# Reshaping a minibinder against a bacterial peptidylprolyl isomerase

The surface covered by this minibinder ran across several strands and their neighboring loops, mixing aromatic and aliphatic side chains with charged groups and exposed backbone. It belonged to a peptidylprolyl isomerase from Pseudomonadota. Every structure and binding outcome described here was computed, not measured.

Target sequence: MLKKTVANNKVVYLTYSIIDQNGAVFEQYDVPIGYVHGANSGLFEKIEATLAGHEEGERVEVILTPGDGFGQHQPELTFTDSIDNVPPQFRHVGASVSFENDAGESKEFRVTKIEDGKLTVDGNHPLAGQTVRFIVNIVDIRDATAEEIANGRPEDAGAPRLH

Starting binder, 89 residues: MSEIERILKEIEKANPEEFKKLLKKIAEIVKEKGNEKALRLVEAYSKELRRYEETGDFTGSLGPPGSRIDLFEDLTQSFIKFIKEILSQ

Here is the predicted structure of the unmutated complex.
Amino acid sequence: MLKKTVANNKVVYLTYSIIDQNGAVFEQYDVPIGYVHGANSGLFEKIEATLAGHEEGERVEVILTPGDGFGQHQPELTFTDSIDNVPPQFRHVGASVSFENDAGESKEFRVTKIEDGKLTVDGNHPLAGQTVRFIVNIVDIRDATAEEIANGRPEDAGAPRLH
Amino acid sequence: MSEIERILKEIEKANPEEFKKLLKKIAEIVKEKGNEKALRLVEAYSKELRRYEETGDFTGSLGPPGSRIDLFEDLTQSFIKFIKEILSQ
């Protein structure tokens, strides 16, 4: 009865995890983080919309398809080359490698496969092409101040101590 | 609780190394008192402080790549807020 609910002009504090399509935890953040609901927060639209109306203390699961979330996998960002052309320090699955295109722009790729003397890299987001599950815990909800509403962000008086 | 309150005041002004040590002190106190919620909170902040020291600010995956998400990231203020809430229960 006294529990607060997620609504416009609230600051919502949450923790979350992201479960990939294979059931493995891709990302987990256990420290409460806050956003101003209904203020162009930058959260995935489906996540913010699903949280609306839920109560402080609730655990909410949100399913994101590639269209809702991290996008489709783009096969043109996958490349295979002889392992001999790759510096030895990057010759393992999971290594991050920077490549430059013809215009001199750098892009990060991850080694995804090594077999038969060949190494494959992939420049997609690791979750591209996946339907993933966000597990969101609503930790606290409070009214946003007029300044926070105007700025569209939580802006407690404290200056960052860790910058 | 007065010892914890003194430690929280120190945390307000702490650099990352001091914050890490003060979190350990609070962890010992709340563990001895059997407050599992408080202990889990302290452990979560210790983990994130280590991540911050290794990689810098948290950017998260809560929104589309390239979108700006304005999060509350002041770890000391955030910790003080939520530990006080747990201890007041």

At each step, a script made one or two replacements in the working design, the best binder so far. Target residues are labeled as such; all others belong to the binder.

## Step 1: R to Y at position 51

R51, in helix 3, hydrogen-bonded to the backbone of target Q28. With tyrosine there, the design ranked worse. Y51 found no lasting partner, and the binder shifted, losing loop contacts with target G42. A rigid ring probably could not reproduce arginine's flexible reach.

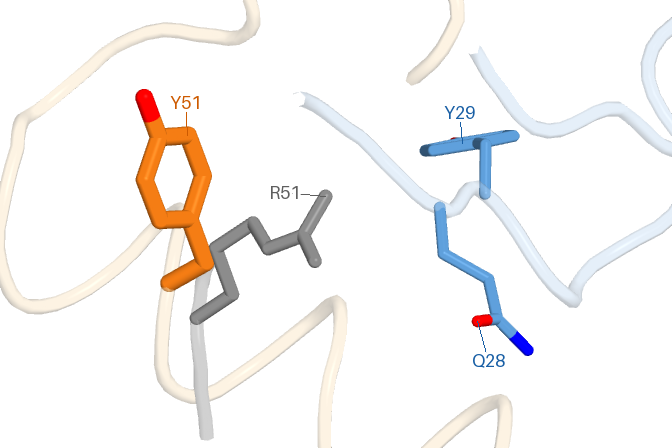
R to Y at position 51 near target Q28 and Y29, with the old side chain gray, the new one orange and target residues blue. These views use one predicted model apiece and draw its polar contacts as dashes; the description keeps to bonds found in a majority of the models.

## Step 2: L to Q at position 71

L71, in helix 4, rested against target I33. Glutamine was predicted to be harmless, but was not kept. Q71 made no stable contact, suggesting that this hydrophobic pairing contributed little.

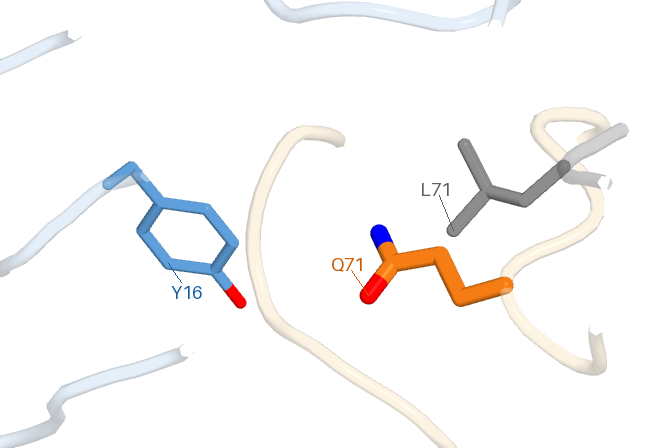
L to Q at position 71 near target Y16, with the old binder overlaid on the new pose.

## Step 3: S to K at position 61, F to V at position 82

Loop residue S61 hydrogen-bonded to target Y16 and E27 and touched target F70. F82, in helix 4, nestled against target Y13, P32, V139 and D140. The pair underperformed badly in silico, and the binder could not be placed reliably. Lysine may have crowded the loop, or valine may have underfilled the ring's space.

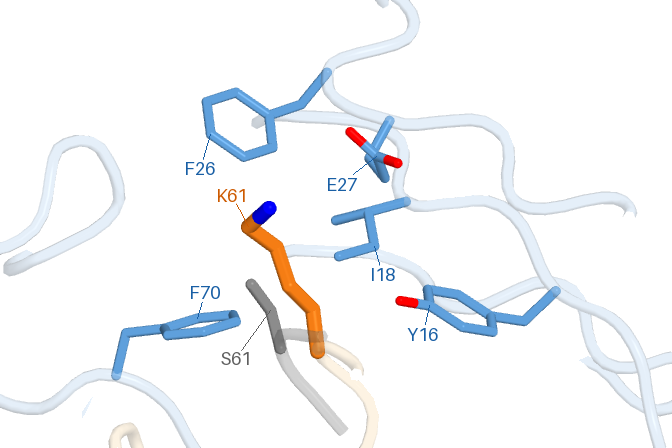
S to K at position 61 among target Y16, E27 and F70.

## Step 4: L to S at position 41, D to N at position 74

L41, in helix 3, had no regular target partner, while D74, in helix 4, grazed target G158, P160 and R161. This variant ranked better and became the working design.

S41 remained unengaged, but the binder shifted, and N74 met target I33 and G34, hydrogen-bonding to the latter's backbone. S78 gained a bond to the backbone of target P32. Unlike aspartate, asparagine can donate a side-chain hydrogen bond, which may suit exposed backbone, though neither replacement was tested alone.

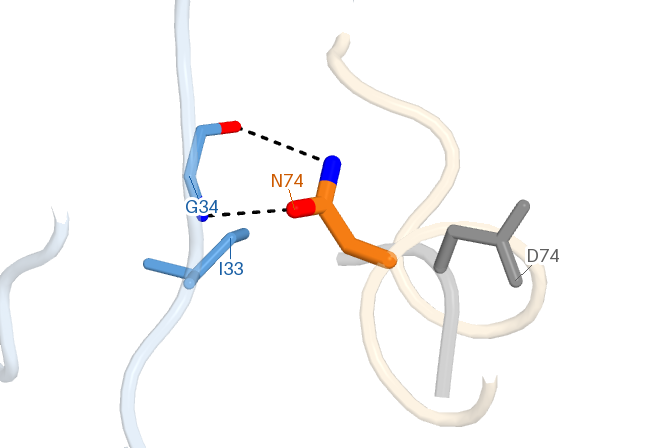
D to N at position 74 beside target I33 and G34, with the old binder overlaid on the new pose.

## Step 5: R to L at position 51

R51 still bonded to the backbone of target Q28. Leucine made the design far less likely to bind, by the model, and no dependable pose emerged. Its short, nonpolar side chain cannot form that bond, which probably helped anchor helix 3.

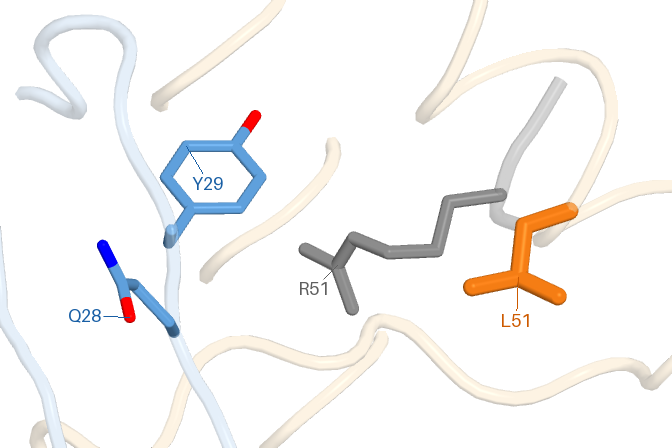
R to L at position 51, overlaid on the earlier pose near target Q28 and Y29.

## Step 6: S to A at position 61, K to Y at position 81

S61 contacted target E27 and F70. K81, in helix 4, lay against target Y13 and formed a salt bridge with target D140, but sat near the positive target R142. The replacements were computed to be favorable, and both were kept.

A61 lost its side-chain hydrogen bond but retained its other contacts. Y81 spread over target Y13, D140, R142, A159 and P160, hydrogen-bonding to that aspartate. Broader packing and relief of charge repulsion could explain the gain, although alanine may have contributed.

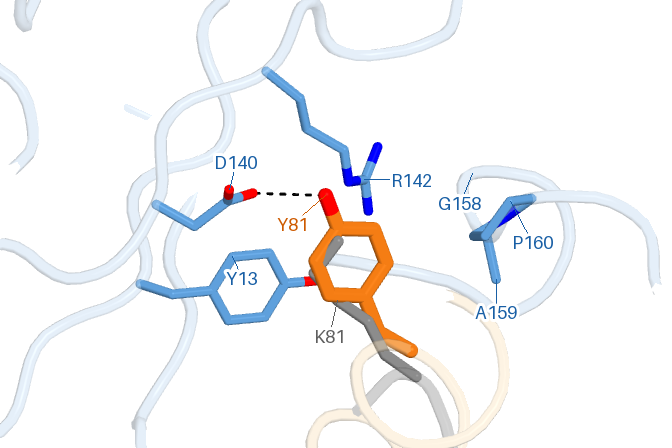
K to Y at position 81 among target Y13, D140, R142 and P160.

## Step 7: Q to K at position 77, S to M at position 78

In helix 4, Q77 hydrogen-bonded to target Y13 and touched target P154 and E155, while S78 bonded to the backbone of target P32. The variant ranked far worse. K77 sat near the like-charged target R153, and M78 leaned on target Y13. That packing probably could not offset the repulsion and both lost bonds.

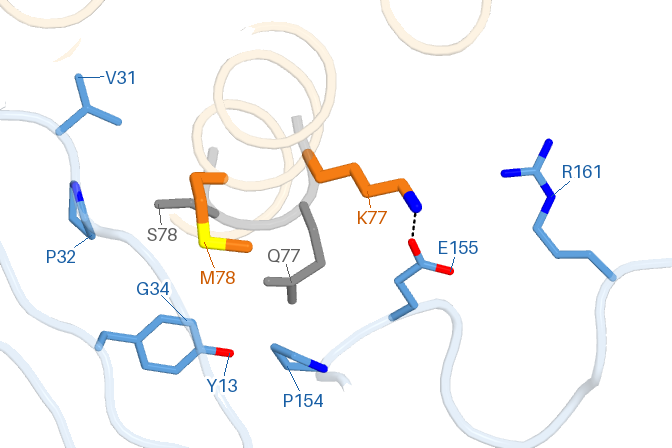
Q to K at position 77 and S to M at position 78 near target Y13, P32 and E155.

## Step 8: A to L at position 44

A44, in helix 3, only brushed target V31. Leucine ranked about the same and was not adopted. It too merely skimmed that valine, so the extra bulk apparently found little to grip.

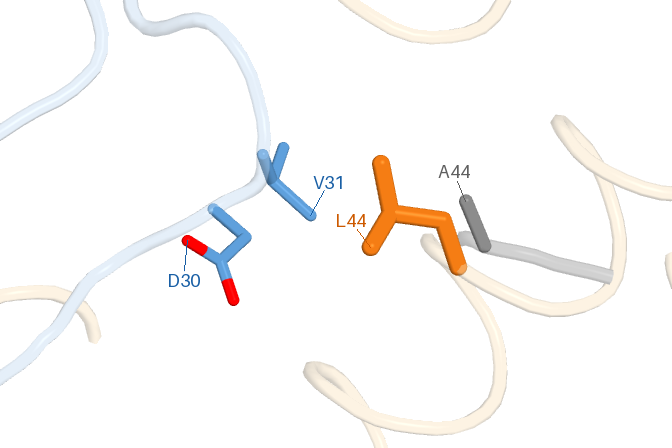
A to L at position 44 beside target D30 and V31.

## Step 9: I to M at position 69, Y to K at position 81

Loop residue I69 touched target G42 and L43, and Y81 covered the patch around target Y13 and D140. Together the replacements were predicted to be very harmful, leaving the binder's placement uncertain. Restoring lysine plausibly sacrificed ring packing and revived repulsion from target R142, but methionine may share the blame.

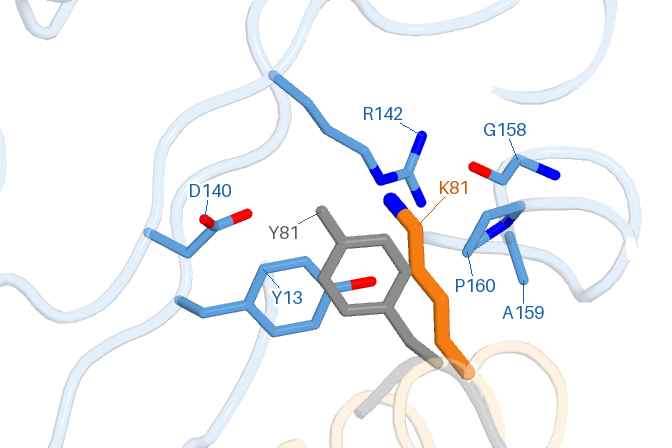
Y to K at position 81, overlaid on the earlier pose near target Y13, D140 and R142.

## Step 10: E to I at position 5, P to L at position 64

E5, in helix 1, touched target L162, and loop residue P64 lay against target F44. This combination underperformed in silico. I5 lost contact, while L64 kept its partner and added a backbone hydrogen bond to target G42. The binder shifted, parting Y45 from target V31. Losing proline's rigidity may have mattered, but the contacts gave no clear explanation.

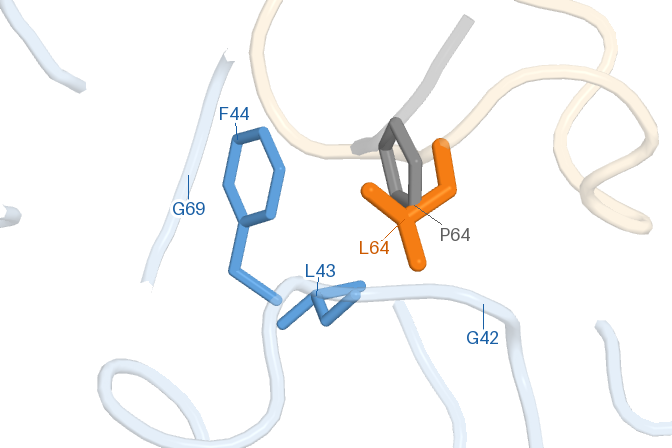
P to L at position 64 beside target G42, L43 and F44.

## Step 11: S to V at position 78, Y to M at position 81

S78 hydrogen-bonded to the backbone of target P32, and Y81 to target D140. The double replacement was computed to be highly unfavorable, with no trustworthy pose. Valine lacks serine's hydroxyl and methionine lacks tyrosine's flat ring, so either could have unseated helix 4.

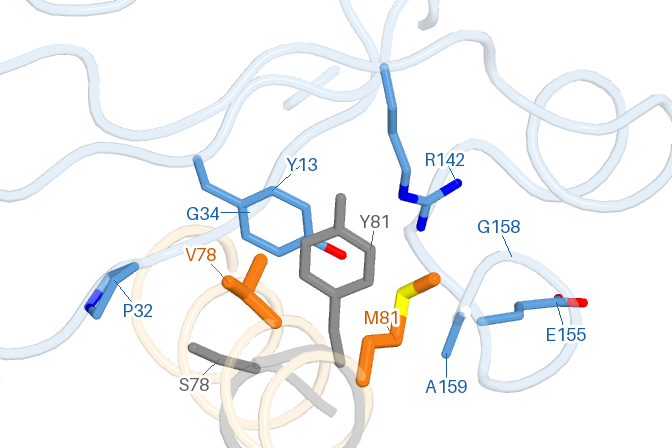
S to V at position 78 and Y to M at position 81, overlaid on the earlier pose near target Y13, P32 and R142.

## Step 12: Y to F at position 81

Y81 offered a ring to the patch around target Y13 and a hydroxyl to target D140. Phenylalanine was predicted to be neutral, and tyrosine stayed. F81 kept the same packing without the hydrogen bond, suggesting that the ring did most of the work.

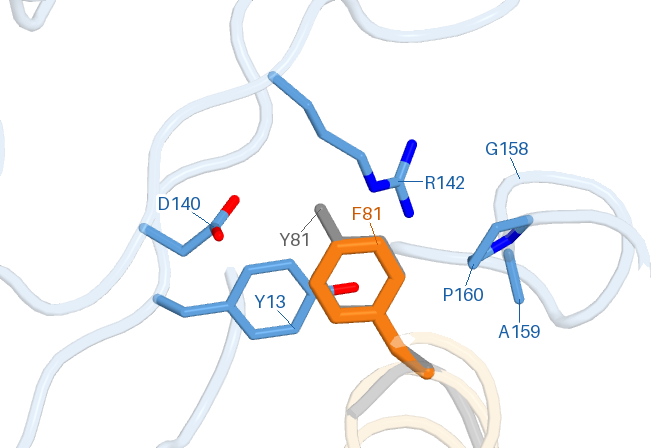
Y to F at position 81 among target Y13, D140, R142 and P160.

## Step 13: T to R at position 76

T76, in helix 4, had no consistent contact in the working design. Arginine outperformed it in silico and was carried forward. R76 formed a salt bridge with target D156. Its length and positive charge likely let it engage an acid beyond threonine's reach, outweighing packing lost elsewhere at target L43 and L162.

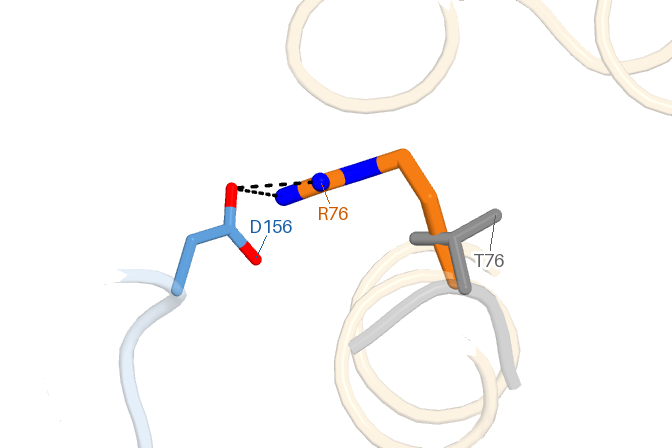
T to R at position 76 beside target D156.

## Step 14: Y to I at position 45, F to Y at position 58

Y45, in helix 3, rested on target V31, while loop residue F58 had no persistent partner. The variant was less likely to bind, by the model. I45 kept the valine contact and Y58 stayed unengaged, so local contacts explained little. Elsewhere, R76 lost its salt bridge, a possible indirect cost.

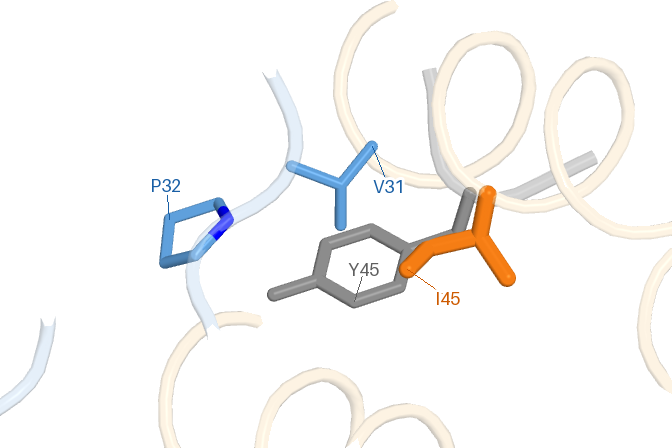
Y to I at position 45 near target V31 and P32.

## Step 15: Q to W at position 77

Q77 hydrogen-bonded to target Y13 and lay along target P154 and E155. Tryptophan was predicted to be harmful. W77 settled against target E155 and D156, and both the bond to target Y13 and the R76 salt bridge disappeared. As with lysine earlier, losing glutamine's amide may have hurt, and the large ring may also have displaced R76.

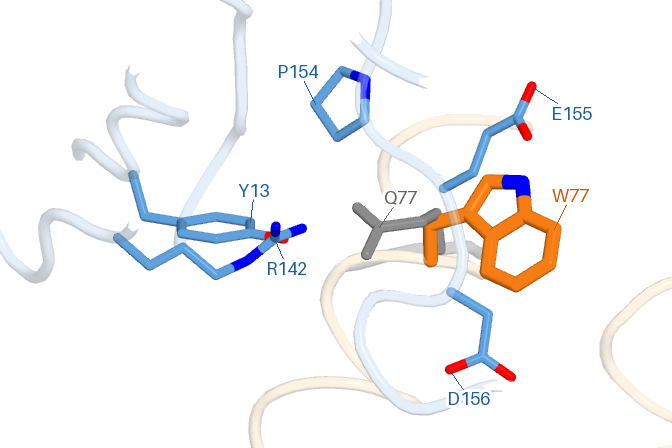
Q to W at position 77 among target Y13, E155 and D156.

## Step 16: Y to L at position 45, E to D at position 85

Y45 contacted target V31, while E85, in helix 4, touched target P160 near the like-charged target D140. The result ranked much worse. The binder moved, L45 met target L162 instead, and D85 lost contact. The shorter side chains perhaps failed to brace the earlier orientation, though their effects could not be separated.

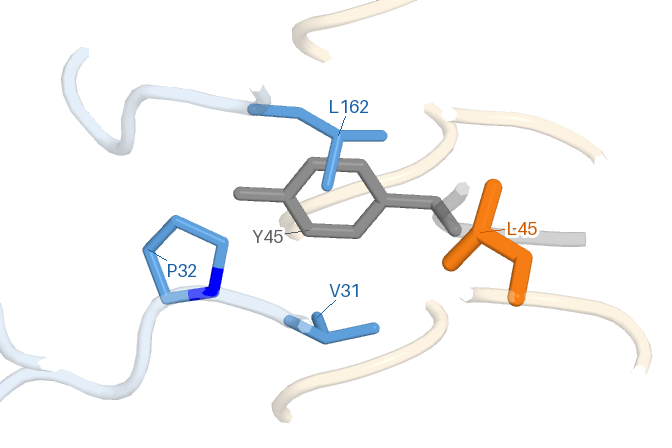
Y to L at position 45 with target V31, P32 and L162.

## The final design

The best design emerged from step 13 and ranked far better than the start, with a confidently predicted interface. It carried L to S at position 41, S to A at position 61, D to N at position 74, T to R at position 76 and K to Y at position 81.

Final sequence: MSEIERILKEIEKANPEEFKKLLKKIAEIVKEKGNEKALRSVEAYSKELRRYEETGDFTGALGPPGSRIDLFENLRQSFIYFIKEILSQ

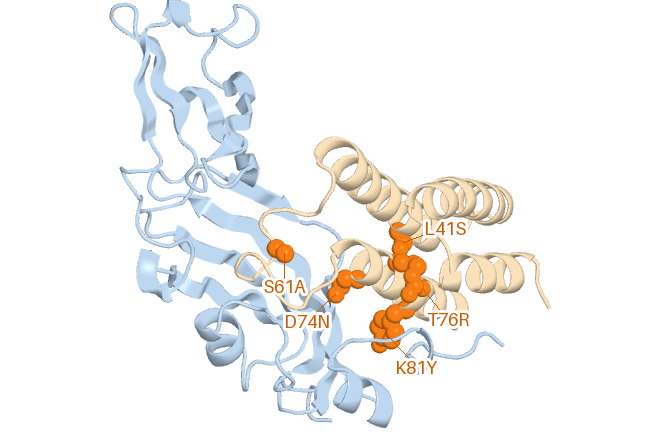
The final complex, with the target pale blue, the binder pale orange and the replaced side chains as orange spheres.

## What this target wants from a binder

The predictions favored an interface centered on helix 4, with aromatic rings at positions 81 and 82 against target Y13 and D140. Tyrosine and phenylalanine served about equally at 81, and arginine at 76 reached target D156. Neutral hydrogen-bonding side chains completed this face: N74 and S78 for the backbone of target G34 and P32, and Q77 for target Y13. The evidence for positions 74, 78 and 82 came only from paired replacements.

Elsewhere, the predictions favored arginine at 51 for the backbone of target Q28 and, more tentatively, tyrosine at 45, a small residue at 61 and proline at 64. L62, never varied, supplied hydrophobic contact with target L14, Y16 and F134. Positions 44 and 71 tolerated the replacements tried.

The modelled results argued against removing the aromatic rings, placing lysine near target R142 or R153, and trading the polar side chains at 51, 77 or 78 for hydrophobic bulk.